Mutations in an antibody Fv directed at a Fistulina hepatica DRBM domain-containing protein

The target, from Fistulina hepatica ATCC 64428 and possibly a single domain of the protein, was: MNNQHIDGSVRLNNYLQAKNRLNALNYEQYMEGPRNAPTWTVRVKIDGVVLGSASGRQIHIARDLAANQALETLIQAWGY

The starting Fv was: VH: QVQLQQSGGGSVKPGGSLKLSCSASGFKLKYFEMSWVRQTPEKRLEWVASMKGDGSTNYPDTVKGRFTISRDTVKNIVYLQMSSLRSEDTAMYYCVRDLLYEYYWGQGTTVTVSS VL: DVLLTQTPLSLPVSLGEQASISCRSSQSLLNSDGNNALEWYLQKPGQSPKLLIYKGSERASGVPDRFSGSGSGTDFTLKISRVEAEDLGIYYCFQLSQLPLTFGGGTKLEIK

A model of the two together, with the target as the first chain:
């Protein structure tokens, strides 16, 4: 487990709250694949647009990775 | 600051080719959807190409097979390769950065296709 | 392809008057998420187009509240409550519901 992926959803929430845009945030989550080895997919949406997506065996890790992707894009667009 | 600096326009005869460039500064192309929009002499606006951050592309049928959007993410340049040009391709061509309803437009470059 | 028909093509106004521009779509622009995939742009002389309204009714950042968008599905309206000199130019509607992405033909707002 990496510190980076553990922090992702918290960092994204804090960032969006500081920009007064937290209400634009939505997560989509679903499970696919074999029952004995399921894969979770998490998508992060801002205003209905997917800005982050990640898959993995553990949903909270996938969520944090997807959130970090979205955060990187938002920082490029809106700054810190 | 976000800047889109365009180049590569000019005059060409029908059937000819041109490659337009759009140099981006202040952001990394890989995070953004980039588009080409043209404006005809009659002031009609037409979307002609887009590339998403993941590299996937879309074109209208009017230019599909003739126009290709591409990018160099190291040099941070987006291109429009135009081939088999026709007189109706005469227009001002804009590159556009799109994310979350925040649009930045380049300054435009003129393409003239005439005998 | 989605055809957007703007009316009128030319709209002469006096400063301070209300202006109203219509955009009609050949197909519904209402997405399954409940948002309309329609935008309004203004192109002032010598400038690139600039976004005024997105999702049919939401003002873009920095756009004065005298601009309002309304409508849903196939019929959309842009209103300017009190026209100022800086509002003159060509107004376009734009749909992003379906490929190919398409613009309306434009409405020129000018001083009568």

The site combined a target helix with neighboring strand residues. Heavy-chain Lys28, Tyr31 and Phe32 in CDR-H1 and Leu99 in CDR-H3 lay along target Glu72, Thr73, Gln76 and Ala77 of the helix. Heavy-chain Leu100 reached target Trp78 and the strand residues Ile46, Val49 and Leu51. Heavy-chain Glu102 hydrogen-bonded to target Trp78, and light-chain Lys55 formed a salt bridge with target Asp47.

All structures and effects on binding were computed, not measured. Residues are numbered sequentially along each chain, and each candidate was made from and compared with the incumbent, the best design up to that point.

1. Light-chain Glu58Asn changed a CDR-L2 residue that had no steady target contact. Predicted binding was essentially unchanged, and the incumbent stayed. Asn58 also made no lasting contact, suggesting that this charge mattered little.

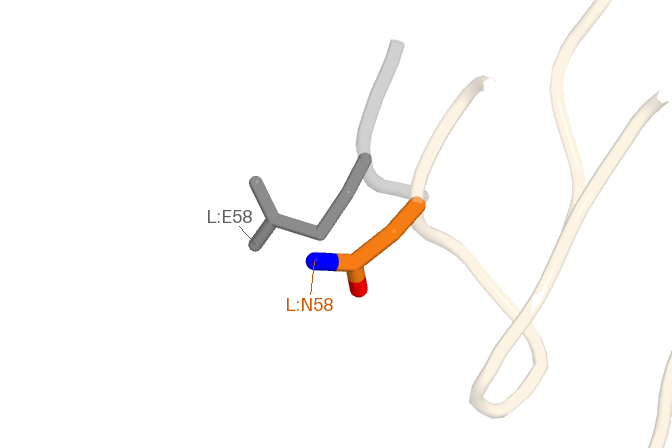
Light-chain Glu58Asn is shown with the old side chain gray and the new one orange; target residues, blue in other close-ups, are too distant to appear. Dashes in these pictures mark polar contacts in a single prediction; the text goes by what most predictions agree on, which may be fewer bonds.

2. Heavy-chain Leu99Phe enlarged a CDR-H3 residue that rested against target Thr73. The candidate was predicted to bind more tightly and became the incumbent. Phe99 kept that contact and added target Leu51, Leu74, Ala77 and Trp78. The ring probably filled the hydrophobic space between helix and strand better, outweighing a lost hydrogen bond from the heavy-chain Lys28 backbone to target Gln76.

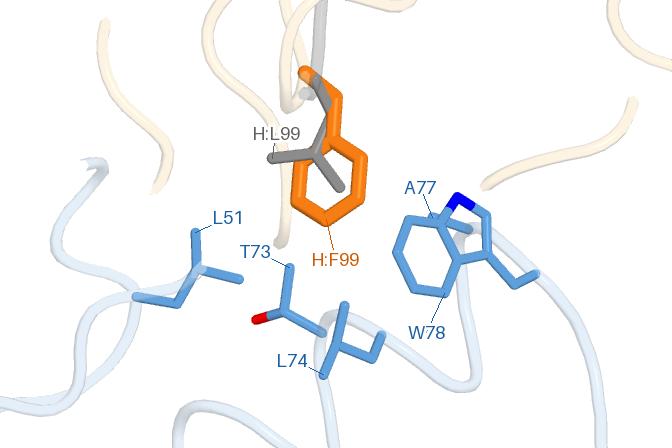
Heavy-chain Leu99Phe is shown with target Leu51, Thr73, Leu74, Ala77 and Trp78.

3. Heavy-chain Lys28Ser + Tyr101Glu replaced a CDR-H1 lysine that grazed target Gln76 and a CDR-H3 tyrosine that lay against target Asp47 and Val49. The pair was computed to be strongly unfavorable and was discarded. No reliable pose emerged. Repulsion between Glu101 and target Asp47 was a plausible cause, but neither mutation was tested alone.

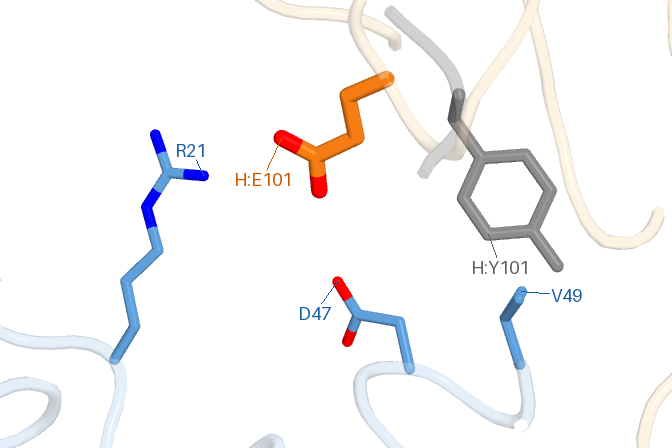
Heavy-chain Tyr101Glu is overlaid on the earlier pose, near target Arg21, Asp47 and Val49.

4. Heavy-chain Glu102Tyr altered a CDR-H3 residue that, in the incumbent, formed a salt bridge with target Arg21 and both hydrogen-bonded to and leaned on target Trp78. The candidate greatly underperformed in silico and was dropped. It could not be placed with confidence, perhaps because a bulky, neutral ring could not replace the charge pairing with Arg21.

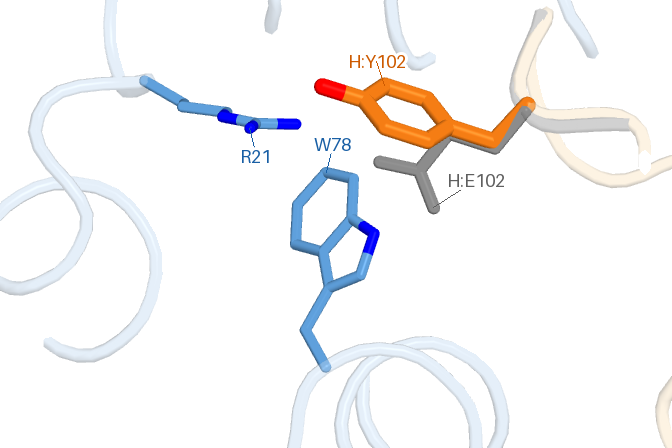
Heavy-chain Glu102Tyr is overlaid on the earlier pose, beside target Arg21 and Trp78.

5. Heavy-chain Phe32Gln exchanged a CDR-H1 ring lying on target Gln76 and Ala77 for a polar amide. This Fv was predicted to bind far more weakly, so Phe32 stayed. The binding mode was uncertain, but glutamine likely made a poorer cover for the small, nonpolar Ala77.

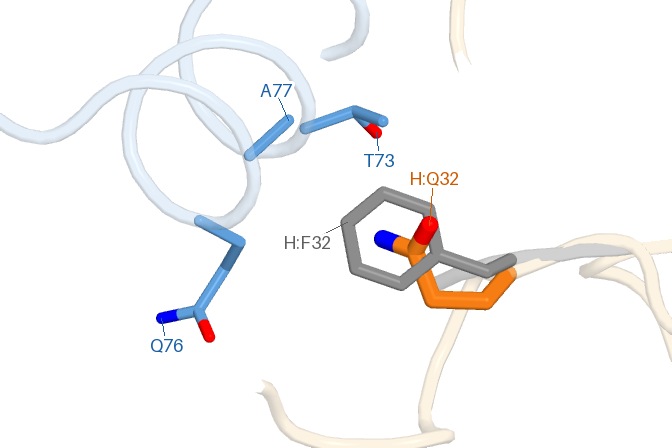
Heavy-chain Phe32Gln is superposed on the earlier pose, with target Thr73, Gln76 and Ala77.

6. Heavy-chain Gly53Ser + Tyr101Lys changed a CDR-H2 glycine with no steady target contact and the tyrosine touching target Asp47 and Val49. The candidate outperformed the incumbent in silico and replaced it. Neither new residue held a target contact. Elsewhere, heavy-chain Lys28 regained its backbone hydrogen bond to target Gln76, and heavy-chain Phe32 reached target Thr73. Heavy-chain Leu100 lost target Leu51, and light-chain Lys55 lost its salt bridge to Asp47. A shift toward the helix, or a positive charge near Asp47, may have helped, though neither mutation could be credited alone.

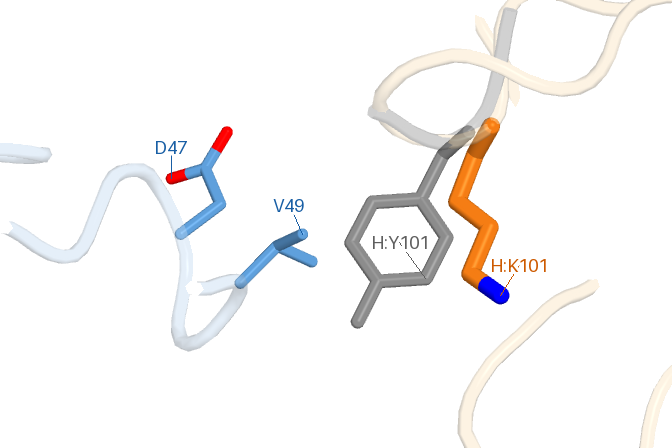
Heavy-chain Tyr101Lys is shown with target Asp47 and Val49.

7. Heavy-chain Gly26Trp + light-chain Leu101Tyr placed aromatic rings at a CDR-H1 position that brushed target Gln76 and a CDR-L3 position without steady target contact. The combination was computed to be favorable, and both mutations were carried forward. Trp26 still only brushed Gln76, and light-chain Tyr101 did not engage the target, so the contacts left the gain unexplained.

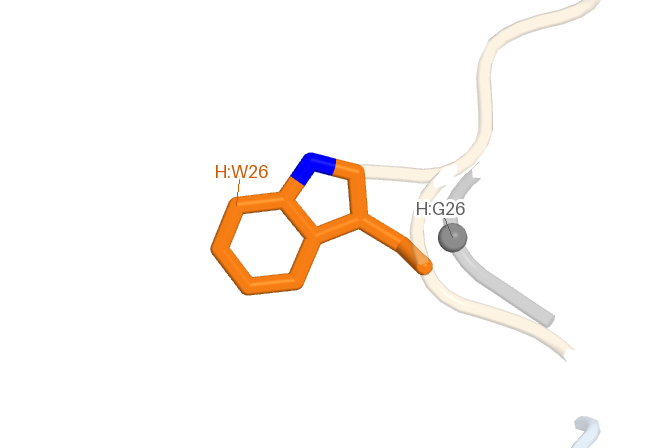
Heavy-chain Gly26Trp is shown, with no target residue close enough to be drawn.

8. Heavy-chain Tyr31Phe removed the hydroxyl from a CDR-H1 ring set against target Glu72, Thr73 and Gln76. The candidate performed about equally in silico, and Tyr31 was retained. Phe31 touched the same residues, implying that the ring supplied the useful packing.

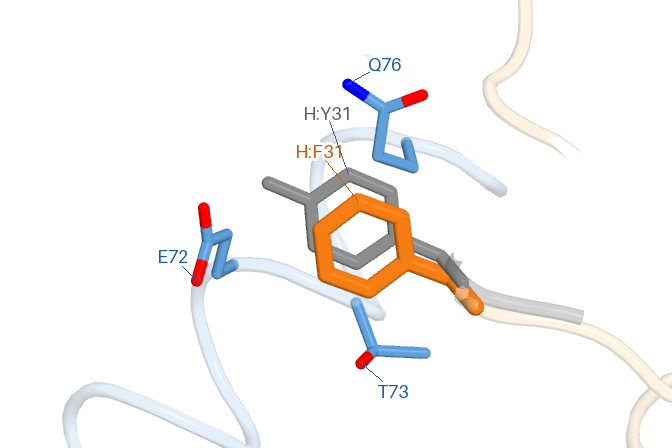
Heavy-chain Tyr31Phe is shown with target Glu72, Thr73 and Gln76.

9. Heavy-chain Tyr31Gln + Phe32Val removed adjacent rings that together covered target Glu72, Thr73, Gln76 and Ala77. The candidate was predicted to bind more weakly and was set aside. Gln31 hydrogen-bonded to Gln76 and touched Gln76 and Ala77, while Val32 reached only Ala77. The heavy-chain Lys28 backbone now bonded to the backbone of Gln76, and heavy-chain Arg97 to that of Ala77. These polar links apparently did not repay the lost aromatic packing.

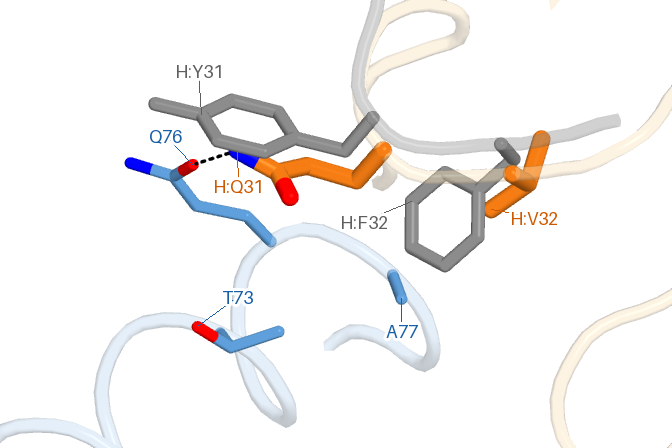
Heavy-chain Tyr31Gln + Phe32Val is shown with target Thr73, Gln76 and Ala77, the old binder overlaid on the new pose.

10. Heavy-chain Phe99Arg + Leu100Asp introduced charges into CDR-H3, where Phe99 contacted target Leu51, Thr73, Leu74, Ala77 and Trp78, and Leu100 contacted target Ile46, Val49 and Trp78. The computed effect was highly unfavorable, and the incumbent stood. No dependable complex was obtained. Burying charge on this hydrophobic patch was probably costly, although each mutation's share was unknown.

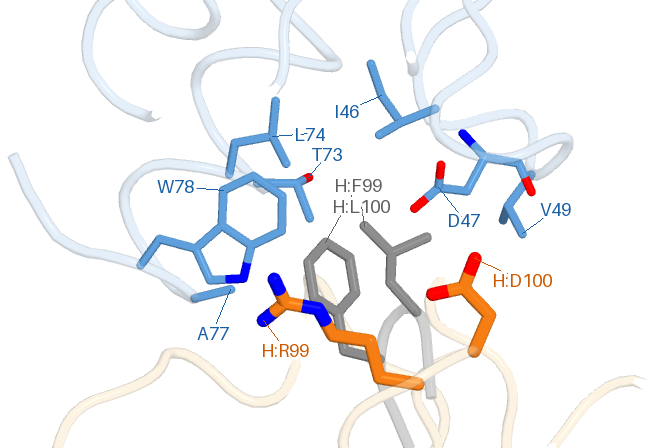
Heavy-chain Phe99Arg + Leu100Asp is overlaid on the earlier pose, with target residues including Ile46, Val49, Leu74 and Trp78.

11. Heavy-chain Phe27Tyr + Arg97Lys made conservative exchanges at CDR-H1 and CDR-H3 residues that lightly touched target Gln76 and Ala77, respectively. The pair underperformed in silico by a wide margin and was not kept. Its pose was unresolved, and such slight original contacts did not explain the loss. One or both residues may have supported the shape of the loops.

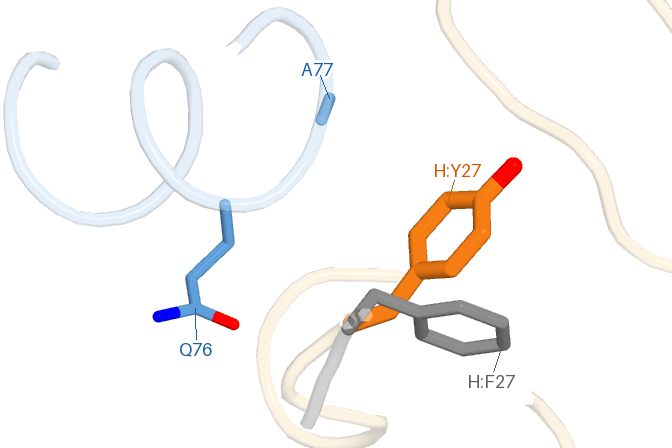
Heavy-chain Phe27Tyr is superposed on the earlier pose, near target Gln76 and Ala77.

12. Heavy-chain Phe32Trp enlarged the ring that sat on target Thr73, Gln76 and Ala77. Much weaker binding was predicted, and the mutation was rejected. The Fv had no well-defined placement. The indole may have been too large for a snug site, which, with the glutamine and valine candidates, suggested that both size and nonpolar character mattered.

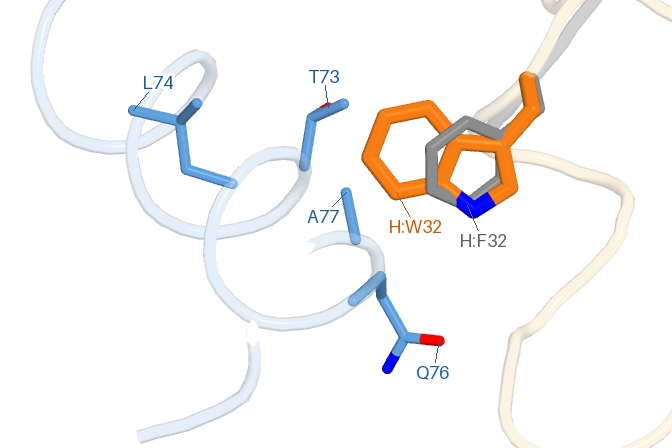
Heavy-chain Phe32Trp is overlaid on the earlier pose, with target Thr73, Leu74, Gln76 and Ala77.

13. Heavy-chain Asp98Glu lengthened an acidic CDR-H3 side chain that had no persistent target contact. The candidate was predicted to bind more tightly and became the incumbent. Glu98 had no such contact either, so any benefit was presumably indirect, perhaps through the positioning of neighboring Phe99 and Leu100.

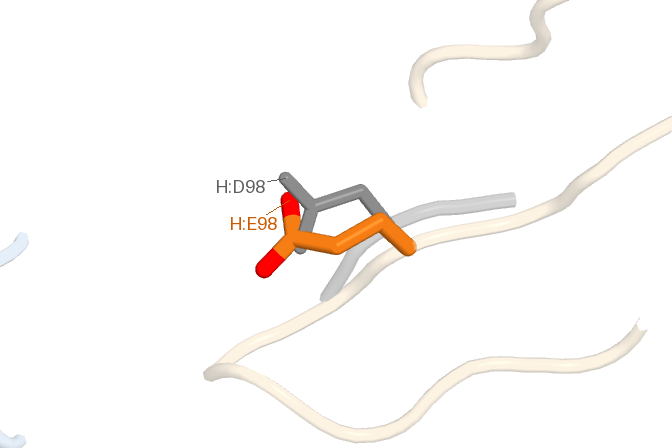
Heavy-chain Asp98Glu is shown, with no target residue near enough to appear.

14. Heavy-chain Glu102Tyr was tried in the new incumbent, where the glutamate still paired with target Arg21 and hydrogen-bonded to and rested on target Trp78. It was again computed to be strongly unfavorable and was dropped. This time contacts could be read: Tyr102 touched both residues and hydrogen-bonded to Arg21, but the salt bridge and the hydrogen bond to Trp78 were gone. Those carboxylate interactions appeared to be worth more than ring packing.

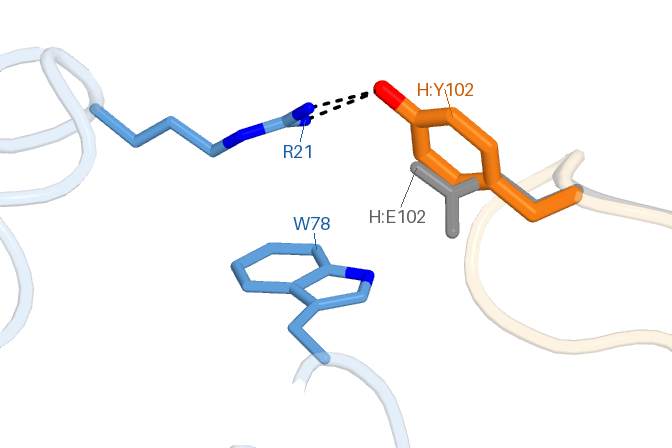
Heavy-chain Glu102Tyr is shown with target Arg21 and Trp78.

15. Heavy-chain Leu100Tyr put a phenol in place of the aliphatic side chain nestled against target Ile46, Val49 and Trp78. The candidate underperformed severely in silico, leaving the incumbent in place. No trustworthy pose was found. Tyrosine was plausibly too bulky or too polar for this nonpolar surface.

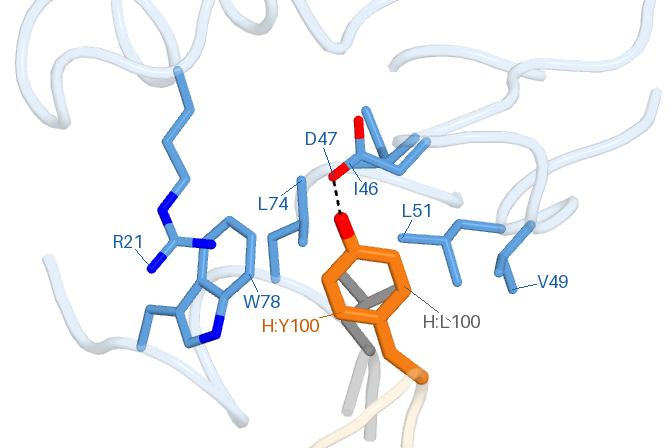
Heavy-chain Leu100Tyr is superposed on the earlier pose, with target residues including Ile46, Val49, Leu51 and Trp78.

16. Heavy-chain Tyr31Arg replaced the ring over target Glu72, Thr73 and Gln76 with a flexible, positive side chain. This Fv was predicted to bind more weakly and was not adopted. Arg31 formed a salt bridge with Glu72, hydrogen-bonded to Thr73 and Gln76, and lay against Glu72 and Gln76. Heavy-chain Arg97 gained packing on target Ala77 and a hydrogen bond to its backbone, and heavy-chain Phe99 picked up contact with target Trp78. The added contacts did not account for the decline; desolvating and ordering arginine may have cost more than seating a rigid ring.

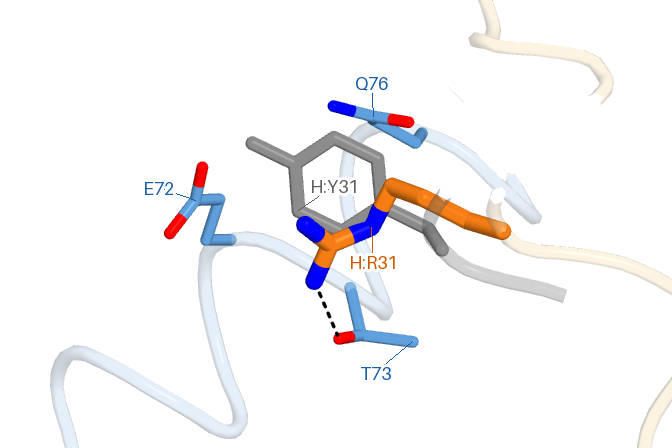
Heavy-chain Tyr31Arg is shown with target Glu72, Thr73 and Gln76.

The best design was candidate 13, carrying heavy-chain Gly26Trp + Gly53Ser + Asp98Glu + Leu99Phe + Tyr101Lys and light-chain Leu101Tyr. It was predicted to bind far more tightly than the starting Fv, with moderate confidence in the modelled interface.

Its sequence was: VH: QVQLQQSGGGSVKPGGSLKLSCSASWFKLKYFEMSWVRQTPEKRLEWVASMKSDGSTNYPDTVKGRFTISRDTVKNIVYLQMSSLRSEDTAMYYCVREFLKEYYWGQGTTVTVSS VL: DVLLTQTPLSLPVSLGEQASISCRSSQSLLNSDGNNALEWYLQKPGQSPKLLIYKGSERASGVPDRFSGSGSGTDFTLKISRVEAEDLGIYYCFQLSQLPYTFGGGTKLEIK

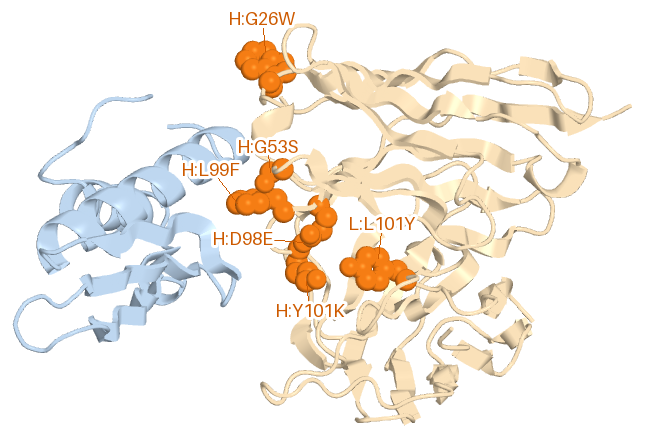
The final complex is shown with the target pale blue, the binder pale orange and side chains that differ from the start as orange spheres.

Against this target, the predictions favored a hydrophobic heavy-chain center with polar anchors at its edges. Phenylalanine at position 99 spanned target Leu51 and the helix, while leucine at 100 fitted target Ile46, Val49 and Trp78. Along the helix, they favored tyrosine or phenylalanine at heavy-chain 31 and phenylalanine at 32, beside the Lys28 backbone hydrogen bond to target Gln76. Glutamate at heavy-chain 102 suited target Arg21 and Trp78, and glutamate was preferred to aspartate at 98 despite making no steady contact.

In the heavy chain, the predictions disfavored tyrosine at 100 or 102, glutamine or tryptophan at 32, and trading the CDR-H1 rings for extra polar contacts. On the evidence of paired mutations only, they also argued against charges at 99 and 100, serine at 28 with glutamate at 101, and even conservative replacement of Phe27 together with Arg97.